# A minibinder against Fibrobacterota ribonuclease HII

The target is ribonuclease HII from Fibrobacterota.

Target sequence: MAALKKDNKSGVSLYTHDLALAKQYGAGIIGVDEAGRGPLAGPVVAAAVLLDLDKKIEGVNDSKKLSAQKRELLYDKITSEALAWGVGSASPKEIDKINILQATLLAMHRAIEKLKEPWKIALIDGNKTMPFIPSSRQLAIVDGDALSASIAAASIIAKVTRDRIMEEYHQKYPVYDFQSNKGYATEFHRSSIVEHGLCEIHRKSFCEVLVCQTRLPL

Starting binder sequence: ELEKLYDNGQLSAMISDEGSEYVLKLQDIFYRVLAEEDIDEARREFEEIIKYLSEKGLITEMVKFMLEDMFDQAVELVMDRLEEEERRRR

All structures and binding outcomes described here are computed predictions, and none comes from an experiment.

## The long helix, from target Val209 to Tyr184

The first mutant, Q73A, is predicted to be neutral. Gln73, on the binder's long fifth helix, rests against target Tyr184, whereas alanine makes no lasting contact. The glutamine's packing therefore seems to contribute little, and the starting design remains the running best.

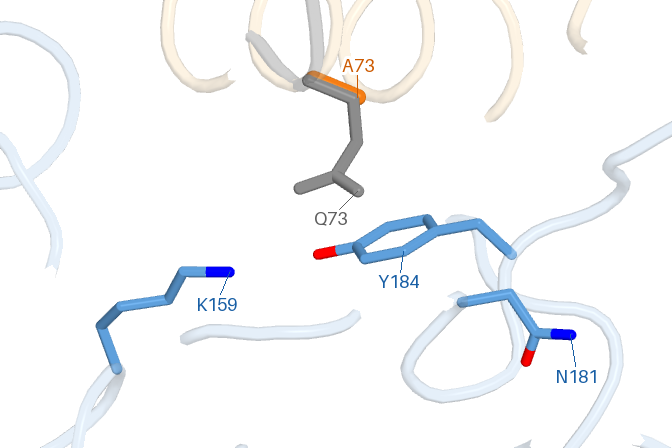
Q73A beside target Lys159, Asn181 and Tyr184, with the old side chain in gray, the new one in orange and target residues in blue. The close-ups each come from a single predicted structure, whose polar contacts are dashed; a bond that most other predictions lack is treated as absent in the text.

At the same position, Q73D is predicted to be deleterious. Where glutamine lies against target Tyr184, the aspartate mutant cannot be placed reliably on the target. Since alanine is tolerated, the cost probably comes from adding a carboxylate, which is expensive to strip of water, more than from removing the amide.

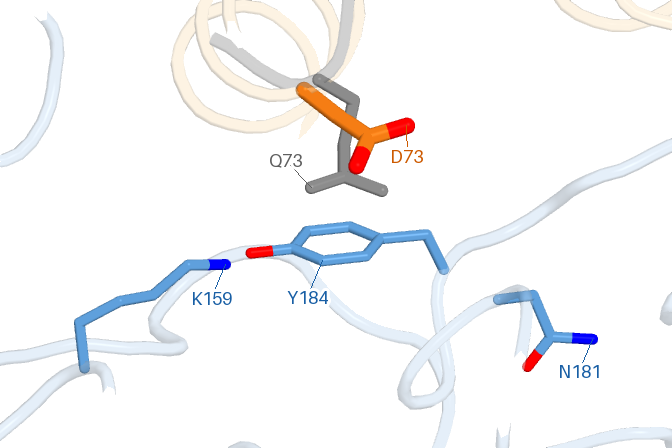
Q73D with target Lys159, Asn181 and Tyr184.

V63M, earlier in that helix, makes the design more likely to bind, by the model. Binder Val63 has no steady partner on the target, while the longer methionine just reaches target Val209. Added hydrophobic contact may help, although so light a touch is an incomplete explanation. Met63 is carried forward.

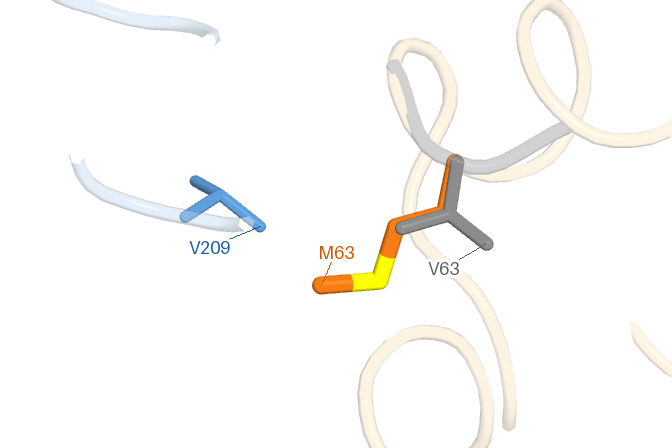
V63M and target Val209.

The D69E mutant is expected to be a weaker binder than the running best. Binder Asp69 hydrogen bonds to the backbone of target Gly38 and fits against both that loop residue and target Tyr184. With glutamate, no dependable binding arrangement emerges. The charge is unchanged, which suggests that one extra methylene is too much for this close approach to the target's main chain. Asp69 stays.

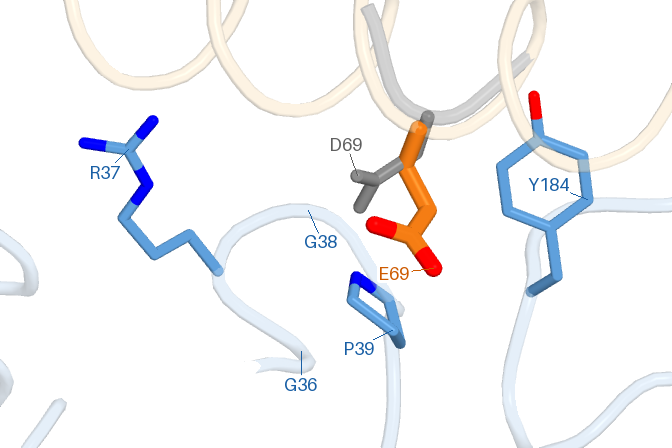
D69E among target Gly36, Arg37, Gly38, Pro39 and Tyr184.

## Acidic side chains facing target Ser67 to Arg71

D80M is predicted to be severely damaging. Binder Asp80, farther along the long helix, hydrogen bonds to the backbone of target Ala68, and the methionine mutant has no well-defined position on the target. Ala68 lies at the start of a target helix, where exposed backbone NH groups commonly welcome a carboxylate. Methionine is presumably a poor substitute in that role, and it is not kept.

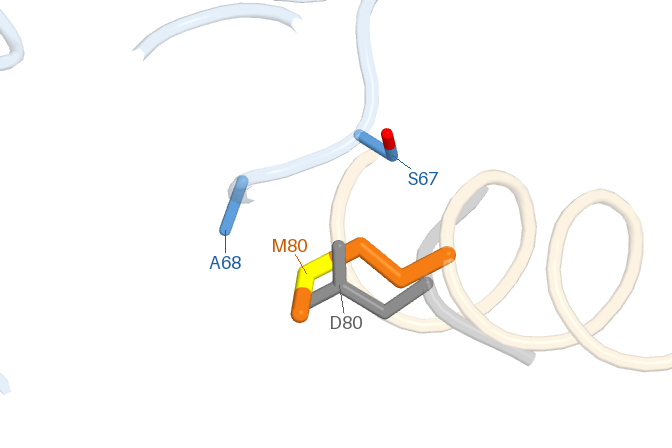
D80M laid onto the earlier design's pose, with target Ser67 and Ala68.

By the model, E76D leaves the design less likely to bind. Binder Glu76 lies along target Arg71 and forms salt bridges with both Arg71 and Lys159, despite the nearby negative charge of target Asp163. Aspartate avoids that like charge but retains only the bridge to Arg71. The reach needed to engage both basic residues appears to outweigh the repulsion, and Glu76 remains.

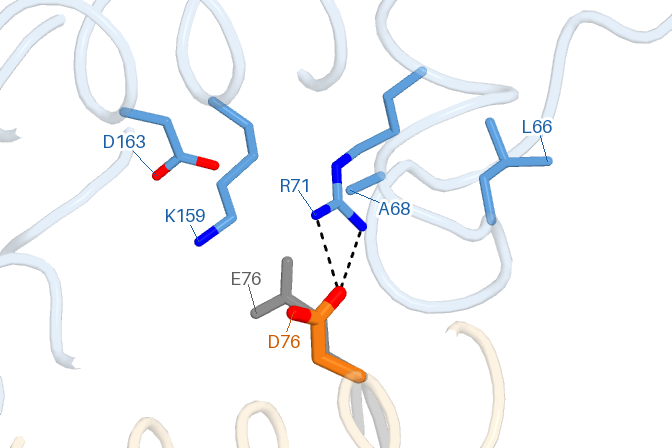
E76D with target Leu66, Ala68, Arg71, Lys159 and Asp163.

The same shortening two turns later, E83D, is predicted to be beneficial. In the running best, Glu83 simply leans on target Ser67. Aspartate keeps that contact, hydrogen bonds to the serine and forms a salt bridge with target Lys70, while binder Arg87 gains a hydrogen bond to target Gln69. Here the shorter side chain seems to position its carboxylate better. Asp83 joins Met63 in the running best.

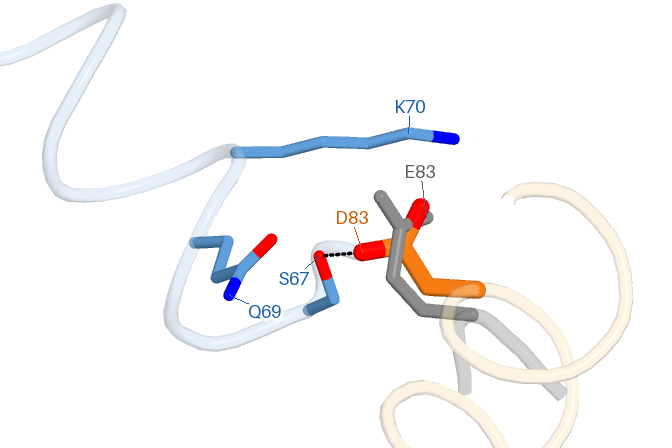
E83D beside target Ser67, Gln69 and Lys70.

A weaker binder is expected from D80E. Like Asp80, the glutamate hydrogen bonds to the backbone of target Ala68, and it also packs against target Ser67 and Ala68, so the contacts alone do not explain the loss. One possibility is that the more flexible side chain costs more to hold in place. Taken with D80M, the result suggests that both the carboxylate and its short reach matter. Asp80 is retained.

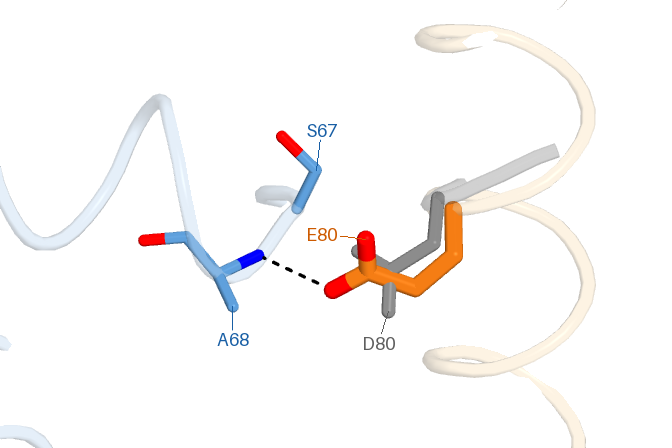
D80E next to target Ser67 and Ala68.

The charge reversal E85R is predicted to be tolerated, with no clear gain or loss. Near the end of the binder's long helix, neither glutamate nor arginine holds a contact with the target, which probably explains why the charge matters so little. The running best is unchanged.

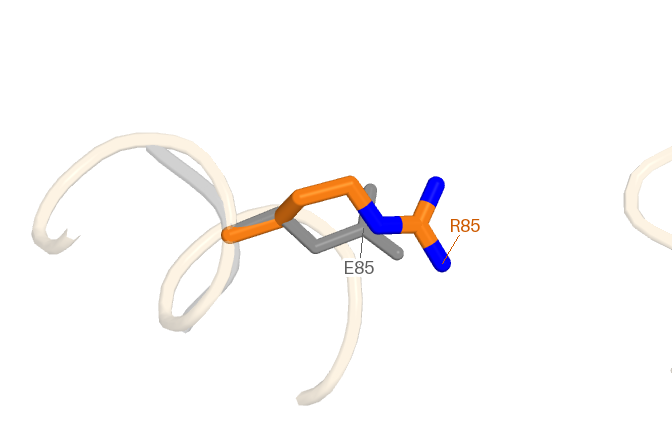
E85R, with no target residue close enough to be drawn.

## The surface around target Thr186, Arg190 and Leu210

M14G, in the binder's second helix, is predicted to be deleterious. Met14 sits against target Leu210, and glycine gives up that contact. Two other interactions also disappear: the hydrogen bond from binder Gln10 to the backbone of target Ala185, and the packing of binder Met66 against target Phe206. Glycine removes hydrophobic bulk and favors helices poorly, and either effect could unsettle its neighbors. The mutation is dropped.

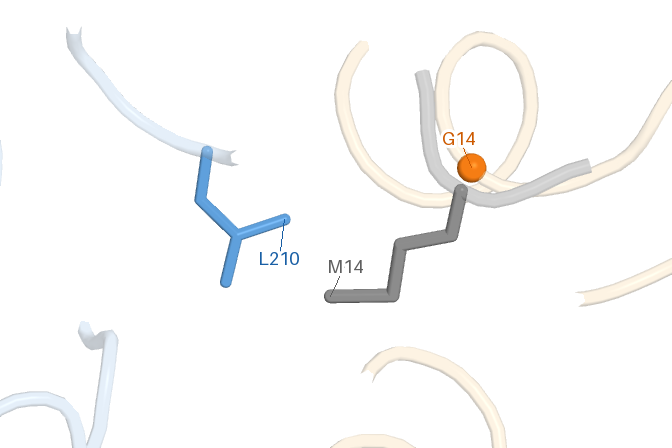
M14G and target Leu210.

The triple mutant L5Q/Q10L/Q73F is expected to be a stronger binder. In the binder's first helix, Leu5 only grazes target Thr186, whereas glutamine packs against it. At binder position 10, leucine gives up glutamine's hydrogen bonds to target Arg190 and the Ala185 backbone, but still lies against Arg190 and now reaches target Leu210. Binder Phe73 keeps the contact with target Tyr184 and adds one with Asn181. Binder Asp7 also loses its close approach to the like charge of target Glu187.

Broader packing and less repulsion could both contribute, but the gain cannot be assigned to any one mutation. All three pass into the running best.

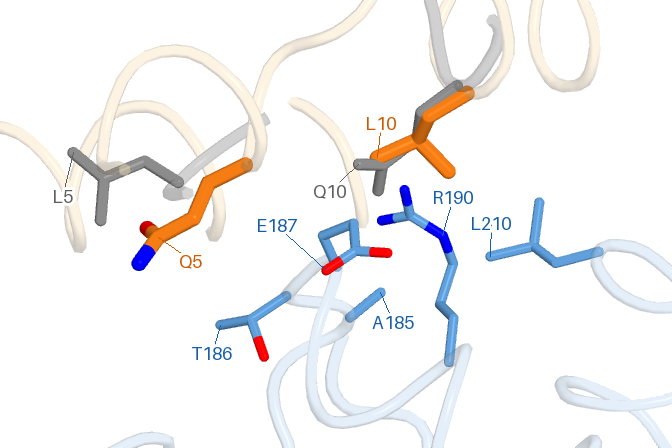
L5Q/Q10L with target Ala185, Thr186, Glu187, Arg190 and Leu210.

With D7T, the design is about as likely to bind as before, by the model. Asp7, in the loop between the binder's first two helices, forms a salt bridge with target Arg190, which threonine only brushes. Elsewhere, binder Met62 picks up a contact with target Ser205. The salt bridge seems dispensable, or its loss is offset. The running best keeps Asp7.

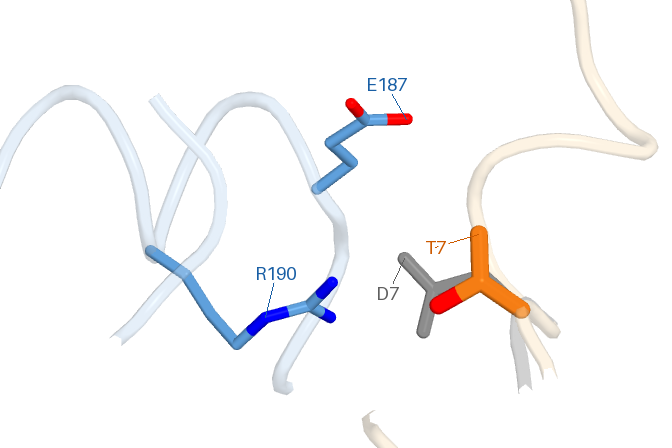
D7T near target Glu187 and Arg190.

## The basic patch at target Arg71 and Lys159

E76P is predicted to be strongly deleterious. Binder Glu76 bridges to target Arg71 and Lys159, while proline makes only glancing contact with target Lys64 and Arg71. Proline also lacks the backbone NH needed within a helix, so distortion may compound the lost charge. That would fit a larger penalty than for E76D, which keeps one bridge. New contacts, from binder Asp69 to the backbone of target Arg37 and from binder Phe73 to target Ser180, do not make up the difference, and Glu76 stays.

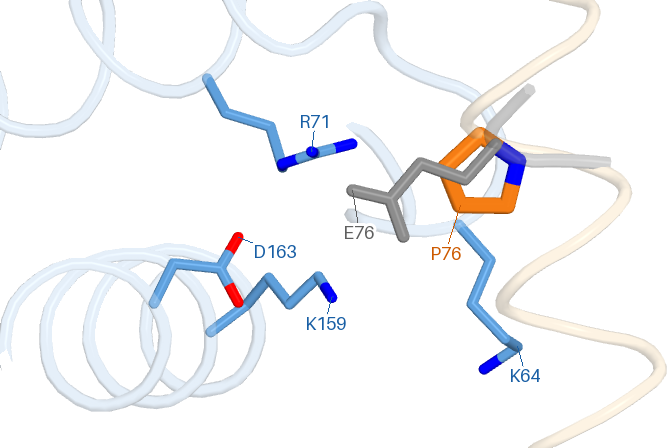
E76P among target Lys64, Arg71, Lys159 and Asp163.

## The binder's first two helices

Y6F is predicted to be advantageous. Neither tyrosine nor phenylalanine at this first-helix position makes steady contact with the target, so direct interactions do not explain the result. The changes appear elsewhere: binder Gln5 gains a hydrogen bond to the backbone of target Glu187, and binder Met62 and Met66 meet target Ser205 and Leu40, respectively. Removing the hydroxyl may alter how the binder's helices settle together. Phe6 is carried forward.

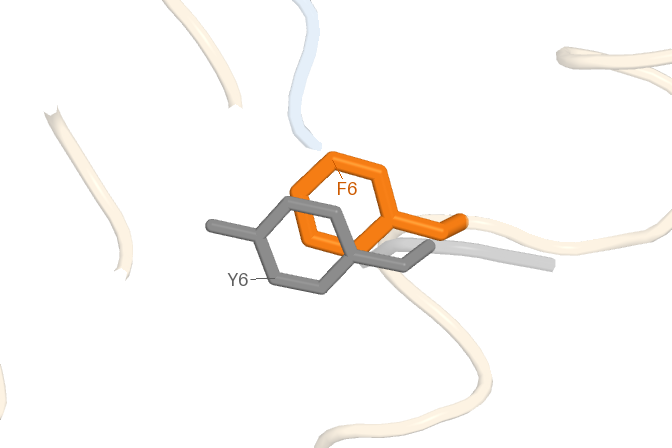
Y6F, with no target residue near enough to be shown.

The prediction for L10Y is neutral. Binder Leu10 touches target Arg190 and Leu210, and tyrosine keeps only the Arg190 contact, while binder Met63 settles against target Val209. The position apparently accepts either an aliphatic or an aromatic side chain alongside the arginine. Leu10 remains in the running best.

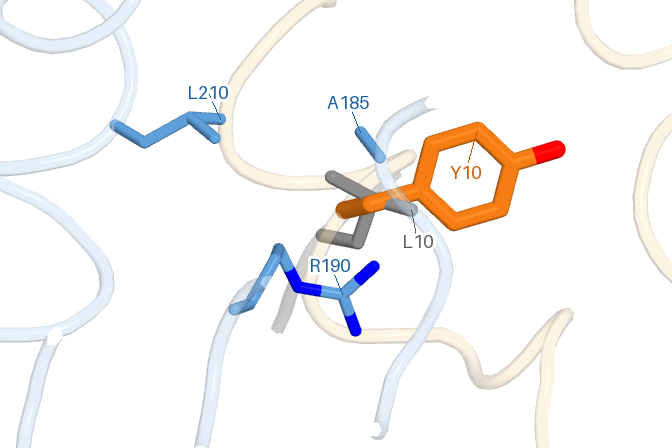
L10Y with target Ala185, Arg190 and Leu210.

M14L yields a design that is more likely to bind, by the model. In the running best, Met14 now only skims target Leu210, and leucine restores fuller packing there. Binder Met63 also comes to rest on target Val209, although binder Leu10 loses target Leu210 and binder Met66 loses target Gly38. Together with M14G, this suggests that position 14 needs hydrophobic bulk, and that branched leucine presents it better than flexible methionine. Leu14 is kept.

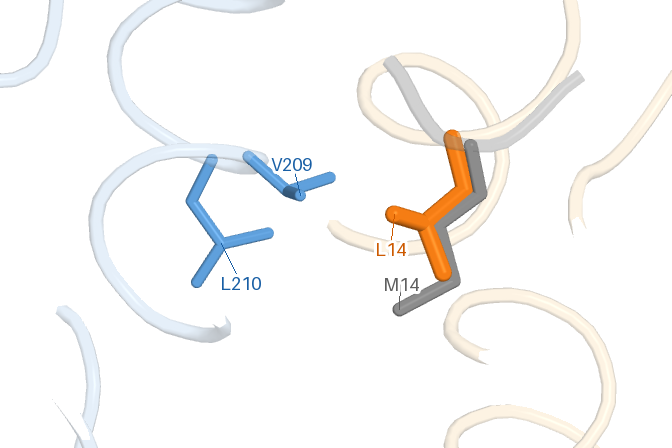
M14L beside target Val209 and Leu210.

## The whole interface

The best design overall carries L5Q/Y6F/Q10L/M14L/V63M/Q73F/E83D. It is expected to be a much stronger binder than the starting design, and its interface is modelled with confidence.

Final binder sequence: ELEKQFDNGLLSALISDEGSEYVLKLQDIFYRVLAEEDIDEARREFEEIIKYLSEKGLITEMMKFMLEDMFDFAVELVMDRLDEEERRRR

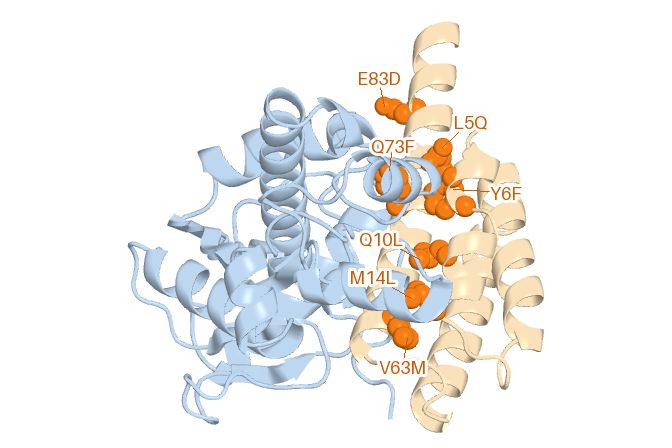
The final complex, with the target in pale blue, the binder in pale orange and the side chains that differ from the start as orange spheres.

Against this target, the predictions favor a long helix bearing acidic side chains, each of a particular length. Binder positions 69 and 80 prefer aspartate, which meets the target backbone at Gly38 and Ala68. Position 76 prefers glutamate, long enough to reach both target Arg71 and Lys159. Position 83 prefers aspartate, whose hydrogen bond to target Ser67 persists in the final complex, although its salt bridge to Lys70 does not.

The predictions also favor hydrophobic cover for target Val209 and Leu210, supplied by binder Met63 and Leu14. Binder Met62, Phe65 and Met66 extend that surface across target Phe206, Leu40, Ile100 and Leu101, though no mutant tests them. Binder Gln5, Leu10 and Phe73 are favored as a group along the target stretch from Asn181 to Arg190, and binder Phe6 seems to help indirectly. Binder positions 7, 10 and 85 allow some latitude.

The changes to avoid, by these predictions, are lengthening the binder's aspartates at 69 or 80, exchanging the acid at 80 for methionine, shortening Glu76 or replacing it with proline, placing aspartate at 73, and removing the side chain at 14.